# Redesigning a nanobody against the repressor YtrA

The target is the HTH-type transcriptional repressor YtrA from Caproiciproducens sp. NJN-50.

Target sequence: MDIIIRSSGGPIYEQIVTQVRQAVLRGELKAGDPLPSMRALASDLRVSVITTKRAYEELEREGIVESMVGRGSFITGRDPGHLRDEGLRQVRAAAENAVDTARRYGIEETVMLEIVREIYGGMDNE

Starting nanobody, numbered sequentially along the chain: QVQLVESGGGLVQPGGSLRLSCAASGFTFSRSAMNWYRQVPGQGLEWVTSISYDGDTDYADSVKGRFTVSRDNPKSTVSLQMNSLKPEDTGVYYCMAMDEFSRGPDHWGQGTQVTVSS

In silico complex, binder last:
């Protein structure tokens, strides 16, 4: 499992959660796949164990990971389609808010699309 | 220069209480996990408890229900309240810090002695 920690990426536990979620959505991690222990991951990433504990708790809360006493943590058997659907719902809500703001200030659709393209372009430089 | 200074150790009878403190400087305390470890005579270094940058806690089984960790970010201190002390809790207690927002080295204090004896 290839986790990359960036100094500008916010709390390390959030960076771990995001990358595991993305790996599941891309099919790189599949149902039943084992995750390293919290201690092993902390050692590999050179981060505090409480950081990896927090990440695994969040993944469990999101339904991405299941933990079994004496057996460790595993990718859940649930279909990842729910993760994609939830992501699309959030993007739609944010877009609705952005369009509402644009209409209040008379900003045309073509300008909005240019803004979206610029935002994506800025992310490619990261 | 990073400094962690533990205080509050001493001699106490079984069943007694002590409160340890760790004063931190030279790094961003509010972004760091704070940890307590102990060196028990004849044994290796043992993890005792941790508190995350935002206050989540974890404890070794041997101290759960007896020890409470807390942090005071404005004062850059972490405290360990130790109740119902046993002779097995005797050791040198060390404070340790690790950043939770970027990778970096662990930072250690010099330790404070706790002795639980009749």
């Amino acid at each position: 499992m290839d986790i990359i920690i960036r100094s500008s990426g916010g709390p390390i536990y959030e960076q771990i959660v995001t990358q595991v979620r993305q790996a599941v959505l891309r099919g790189e991690l599949k149902a039943g796949d084992p995750l390293p222990s919290m201690r092993a991951l902390a050692s590999d990433l050179r981060v505090s164990v409480i950081t990896t504990k927090r990440a695994y708790e969040e993944l469990e809360r999101e339904g991405i990971v299941e933990s079994m006493v004496g057996r460790g943590s595993f990718i859940t058997g649930r279909d990842p389609g729910h993760l994609r659907d939830e992501g699309l719902r959030q993007v739609r809500a944010a877009a609705e808010n952005a369009v509402d703001t644009a209409r209040r200030y008379g900003i045309e659709e073509t300008v909005m699309l240019e803004i979206v393209r610029e935002i994506y372009g800025g992310m490619d430089n990261e | 220069q990073v400094q962690l200074v533990e205080s509050g150790g001493g001699l106490v009878q079984p069943g007694g209480s002590l409160r340890l403190s760790c004063a931190a400087s030279g790094f961003t305390f509010s972004r760091s996990a704070m940890n307590w470890y102990r060196q028990v005579p004849g044994q290796g270094l043992e993890w005792v408890t941790s508190i995350s940058y935002d206050g989540d806690t974890d404890y070794a089984d041997s101290v759960k229900g007896r020890f409470t960790v807390s942090r005071d970010n404005p004062k850059s201190t972490v405290s360990l309240q130790m109740n119902s002390l046993k002779p097995e809790d005797t050791g040198v207690y060390y404070c340790m810090a690790m950043d939770e927002f970027s990778r970096g080295p662990d930072h250690w204090g010099q330790g404070t002695q706790v002795t639980v004896s009749s």

All structures here are computed, and whether a change strengthens, weakens or preserves binding is predicted rather than measured.

## CDR2 and the neighbouring loops

The first candidate changes the binder's Asp58 to Met, and it is predicted to bind as before. In the starting design, our initial template, this CDR2 aspartate packs against the target's Lys53 and forms a salt bridge with it. Methionine gives up the charge but touches the target's Val49 and Ile50 as well as Lys53, perhaps an even trade. The template keeps Asp58.

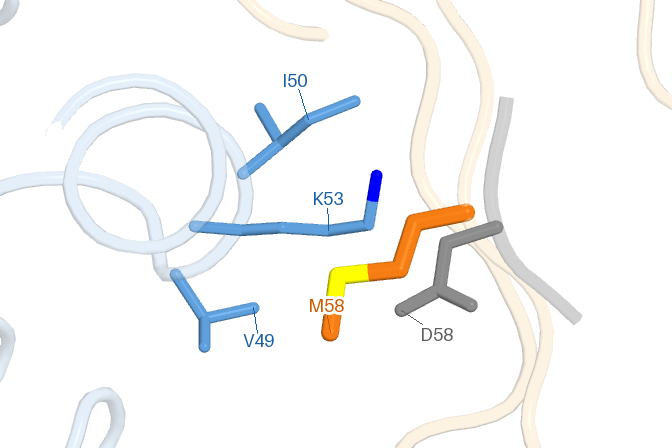
Asp58 to Met beside Val49, Ile50 and Lys53, with the old side chain gray, the new one orange and target residues blue. These views use one predicted model apiece and draw its polar contacts as dashes; the description keeps to bonds found in a majority of the models.

With Tyr53 to Phe, Asp54 to Ser, Asp56 to His and Arg103 to Val in place, predicted binding falls sharply. No reliable pose emerges. Serine cannot reproduce Asp54's salt bridge to the target's Arg54, nor can valine's side chain supply Arg103's hydrogen bond to the target's Leu45 backbone. Either loss could matter.

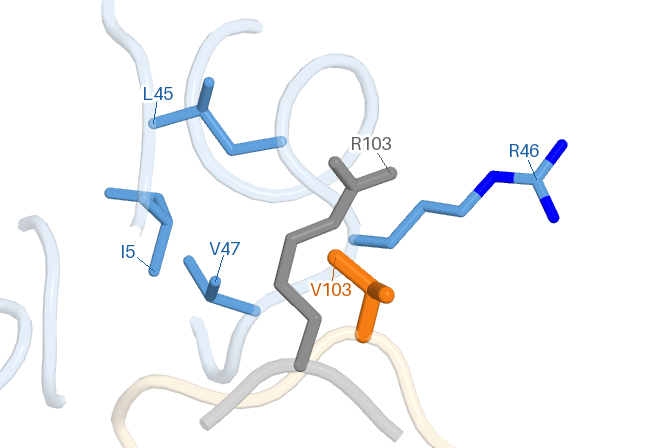
Arg103 to Val, overlaid on the template's pose near target Ile5, Leu45, Arg46 and Val47.

The Ser52 to Asn variant, set against the template, is a far weaker predicted binder. Ser52 sits against the target's Ile50, and a larger polar amide may be a poor match for that hydrophobic side chain. The model cannot place this variant with confidence, so the reason is a guess.

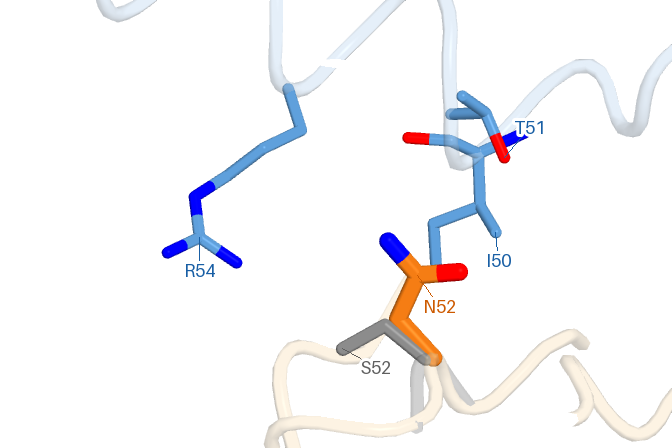
Ser52 to Asn, overlaid on the template's pose near target Ile50, Thr51 and Arg54.

Carrying Ala33 to Val, Tyr53 to Leu, Met98 to Leu and Arg103 to Tyr, the binder is expected to bind much less readily. In the template, Ala33 and Tyr53 only graze the target, while Met98 rests on its Val47 and Ser48, and Arg103 on its Ile5. All three CDRs change together and no dependable pose results, so blame cannot be assigned.

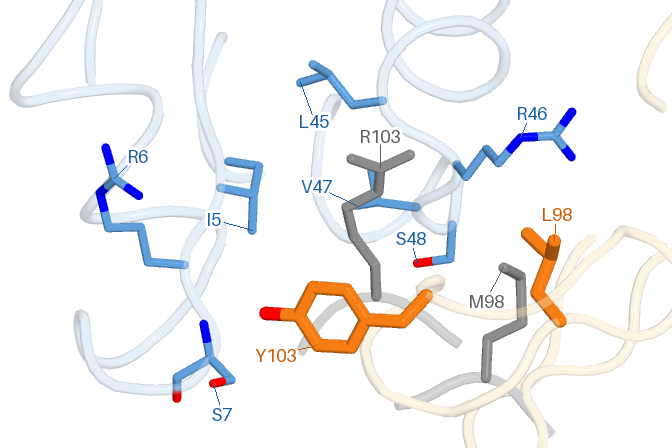
Arg103 to Tyr and Met98 to Leu, with target residues including Ile5, Leu45, Val47 and Ser48.

With Ile51 changed to Met, computed binding stays level. Both side chains merely brush the target's Ile50. The binder's Asp56 picks up a salt bridge to target Arg54, without evident benefit, and the template is unchanged.

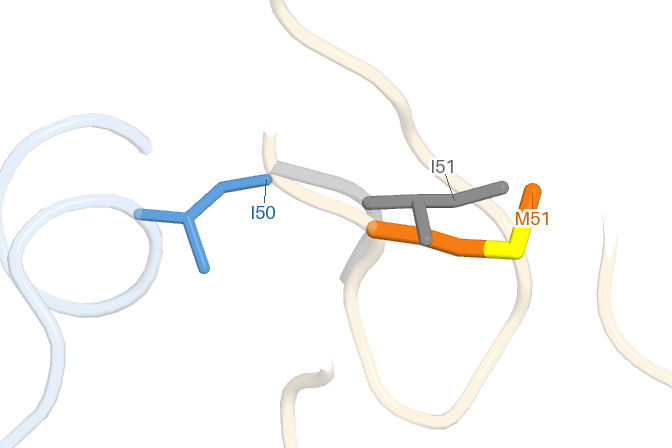
Ile51 to Met beside target Ile50.

A variant combining Ala33 to Val, Ser50 to Thr, Tyr53 to Ile and Asp58 to Gly is predicted to be much weaker than the template. It has no convincing pose. Branched side chains at 33 and 50 might crowd the target's Ile50, while glycine removes the salt bridge to target Lys53 and offers no packing in return.

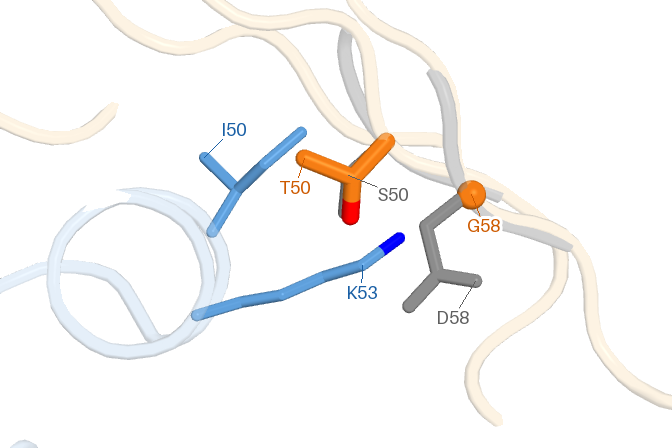
Ser50 to Thr and Asp58 to Gly, overlaid on the template's pose near target Ile50 and Lys53.

## CDR3 and the target's loops

Given Phe101 to Ile, the binder is predicted to bind about as readily as before. The CDR3 phenylalanine lies against the target's Gly10 and Pro11, a natural surface for a flat ring. Isoleucine makes no lasting contact and the nanobody docks differently, so the tie does not show that the two are interchangeable. Phe101 stays.

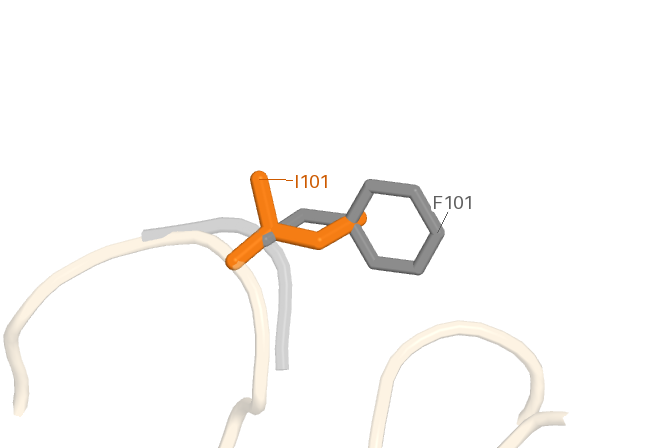
Phe101 to Ile, with the old binder overlaid on the new pose and no target residue close enough to draw.

With Asn35 to Gln, Tyr53 to Asp, Thr57 to Tyr and Phe101 to Leu together, modelled binding drops steeply. The first three positions touch the template's target only lightly, and the last loses its ring against target Gly10 and Pro11. Without a trustworthy pose, the contacts cannot explain the drop.

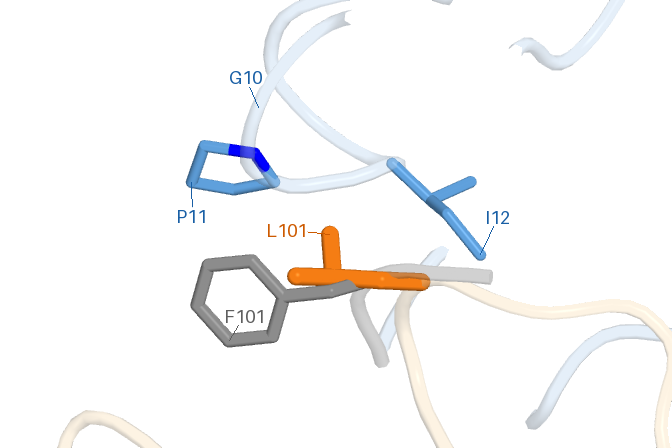
Phe101 to Leu, overlaid on the template's pose near target Gly10, Pro11 and Ile12.

The Met98 to Val variant is a stronger predicted binder than the template. Where methionine lay on the target's Val47 and Ser48, the shorter valine meets Ser48 and Ile50, and the pose shifts. The binder's Ser50 and Ser52 stop packing on Ile50, and its Asn35 moves in. Framework Trp47 settles against target Lys53, and Ser52 now hydrogen-bonds to target Arg54. The compact side chain seems to let the whole face seat better. This candidate becomes the template.

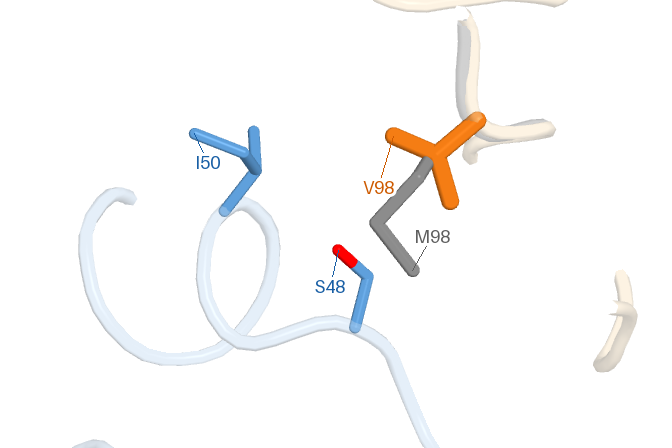
Met98 to Val beside target Ser48 and Ile50, with the old binder overlaid on the new pose.

## The helix from Ile50 to Arg61 and the loop before it

Given Asp58 to Met on this template, the binder is expected to bind more readily. In the shifted pose, Asp58 still pairs with the target's Lys53 but also lies near its negatively charged Glu57. Methionine removes that likely repulsion and packs along target Lys53, Arg54 and Glu57, whose carbon stems offer nonpolar surface. The new surroundings may explain why a previously neutral change now helps, even though the binder's Asp106 loses a hydrogen bond to target Ser48. Met58 joins the template.

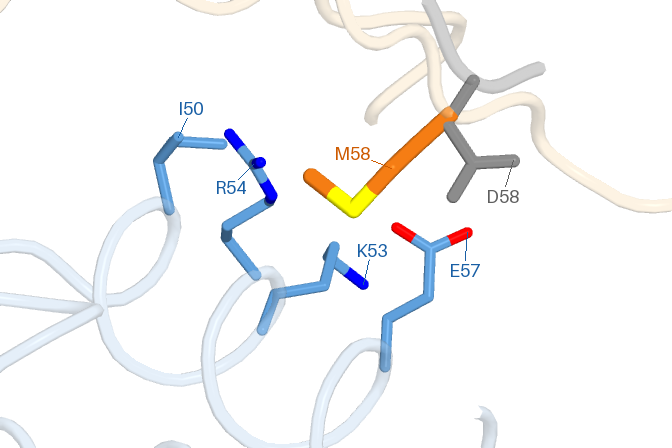
Asp58 to Met beside target Ile50, Lys53, Arg54 and Glu57.

With Tyr53 to Asn, Asp56 to Glu, Met58 to Asn and Phe101 to Asp in place, predicted binding plunges. The model finds no settled pose. Small polar residues replace both Met58 on the helix and the rings resting on the target's Pro11, so lost hydrophobic packing is a plausible cause.

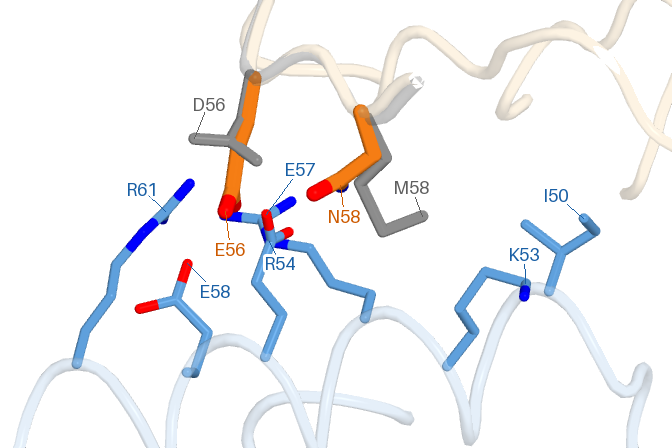
Met58 to Asn and Asp56 to Glu, overlaid on the template's pose near target Lys53, Arg54, Glu57 and Arg61.

The Arg103 to Ser variant is predicted to be weaker than the template. Despite sitting near the like-charged target Arg46, the arginine packs on Ile5 and Arg46 and hydrogen-bonds to the backbone of Leu45 and Arg46. Serine appears too short for this, only skimming target Ile12, Arg46 and Val47. The binder's Asp56 also loses its salt bridge to target Arg61. The template keeps Arg103.

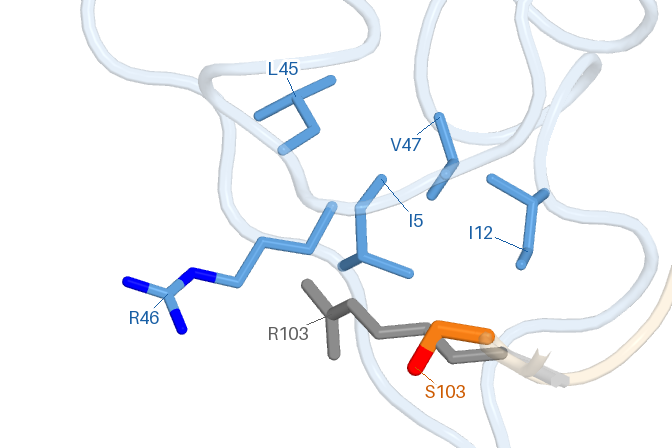
Arg103 to Ser among target Ile5, Ile12, Leu45, Arg46 and Val47.

After Asp56 to Glu, the binder is modelled to bind as before. The aspartate forms salt bridges with the target's Arg54 and Arg61 but lies close to its acidic Glu57 and Glu58. Glutamate keeps only the packing on Arg54, so lost attraction and relieved repulsion may cancel. The change is not adopted.

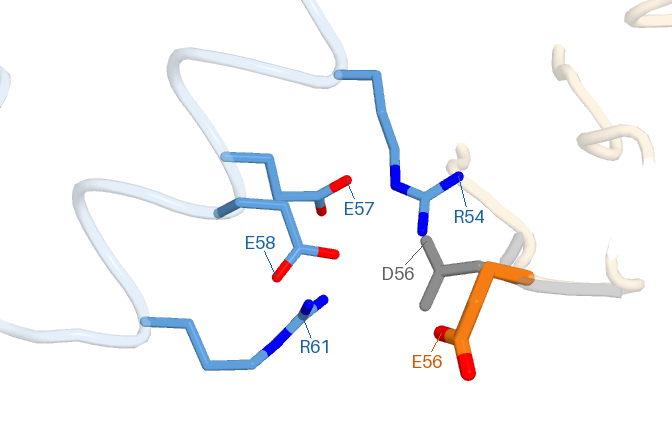
Asp56 to Glu among target Arg54, Glu57, Glu58 and Arg61.

With Ser52 to Phe, Asp56 to Glu, Arg103 to Ser and Gly104 to Arg in place, predicted binding rises. Phe52 trades serine's hydrogen bond for packing on the target's Ile50 and Arg54, and framework Tyr37 also reaches Ile50. Glu56 packs on Arg54 and this time pairs with target Arg61. Ser103 again makes only glancing contact, and Arg104 makes none that persists.

On their own, Glu56 was neutral and Ser103 unfavorable, which makes the new aromatic packing a tempting explanation. But neither Phe52 nor Arg104 is tested alone, so credit belongs to the set, and all four enter the template.

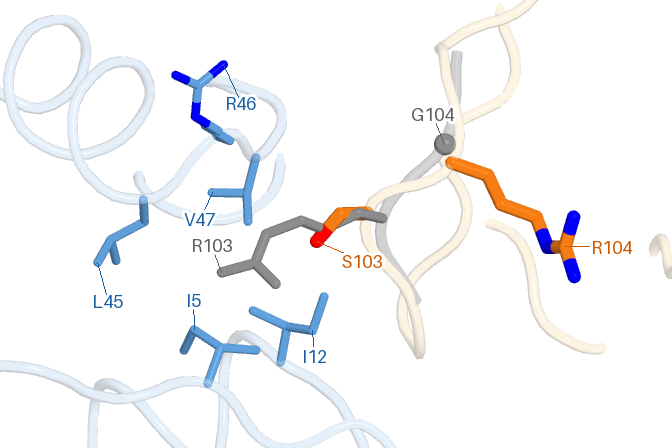
Arg103 to Ser and Gly104 to Arg near target Ile5, Ile12, Leu45, Arg46 and Val47.

## The Pro11 and Arg54 region

The variant with Tyr53 to Leu, Asp54 to Val, Glu56 to Tyr and Phe101 to Leu is a much weaker predicted binder than the template. It yields no credible pose. Gone are the acids that pair with the target's Arg54 and Arg61, along with the rings on its Pro11. Hydrophobic side chains in general seem no substitute for that combination.

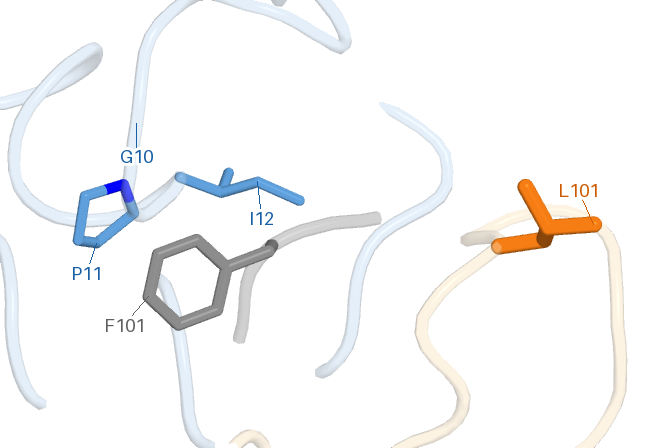
Phe101 to Leu, overlaid on the template's pose near target Gly10, Pro11 and Ile12.

Carrying Ser50 to Gly, Val98 to Leu, Glu100 to Gln and Phe101 to Ile, the binder is predicted to bind far less readily. In the template, Glu100 makes a backbone-to-backbone hydrogen bond with the target's Ile12 and a salt bridge with its Arg54. The variant docks elsewhere, with Leu98 on target Arg26 and Gly27, Gly50 just touching target Leu25, and neither Gln100 nor Ile101 holding a contact. Lost charge, altered packing or both could be responsible.

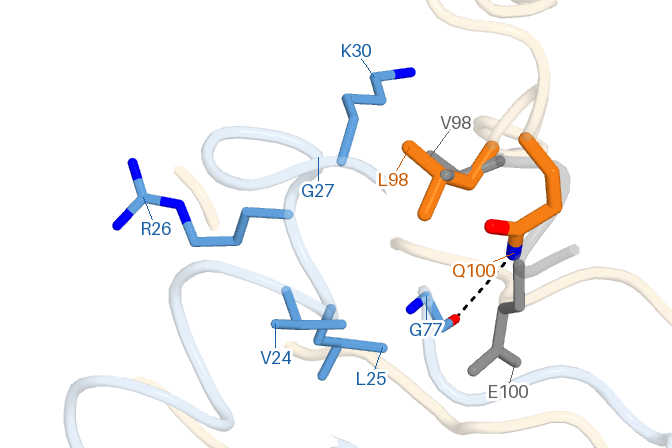
Val98 to Leu and Glu100 to Gln, with the old binder overlaid on the new pose near target Leu25, Arg26 and Gly27.

## The whole interface

The best design overall carries Ser52 to Phe, Asp56 to Glu, Asp58 to Met, Met98 to Val, Arg103 to Ser and Gly104 to Arg. It is predicted to bind far better than the starting nanobody, with a confidently modelled interface.

Final sequence: QVQLVESGGGLVQPGGSLRLSCAASGFTFSRSAMNWYRQVPGQGLEWVTSIFYDGETMYADSVKGRFTVSRDNPKSTVSLQMNSLKPEDTGVYYCMAVDEFSSRPDHWGQGTQVTVSS

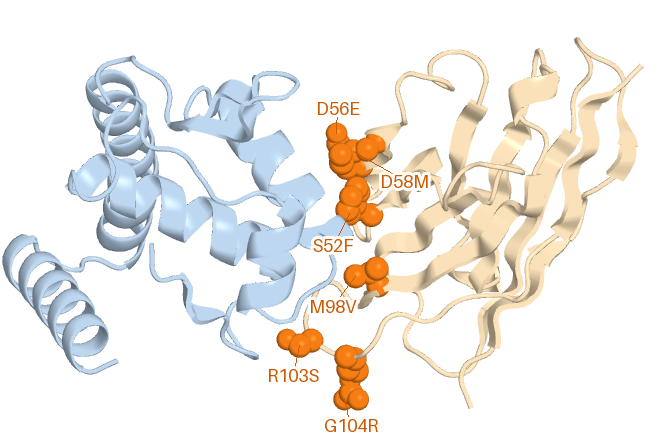
The final complex, with the target pale blue, the binder pale orange and side chains that differ from the start as orange spheres.

The predictions favor close packing along the target's helix, with acids placed at its arginines. Target Ile50 is surrounded by the binder's Asn35, Tyr37, Phe52 and a compact Val98. Trp47 and an uncharged Met58 cover target Lys53, with Met58 extending to Glu57. Asp54 and Glu100 pair with target Arg54, and Glu56 with Arg61. Nearby, the rings of Tyr53 and Phe101 rest on target Pro11, while Glu100's backbone bonds to Ile12.

The predictions argue against an acid at 58 once it lies near target Glu57, against asparagine at 52 in the starting pose, and against shortening Arg103 to serine on its own. Every candidate replacing Tyr53 fares much worse, although always alongside other changes, so keeping it is prudent rather than proven. When the pose shifts, a previously neutral change is worth trying again.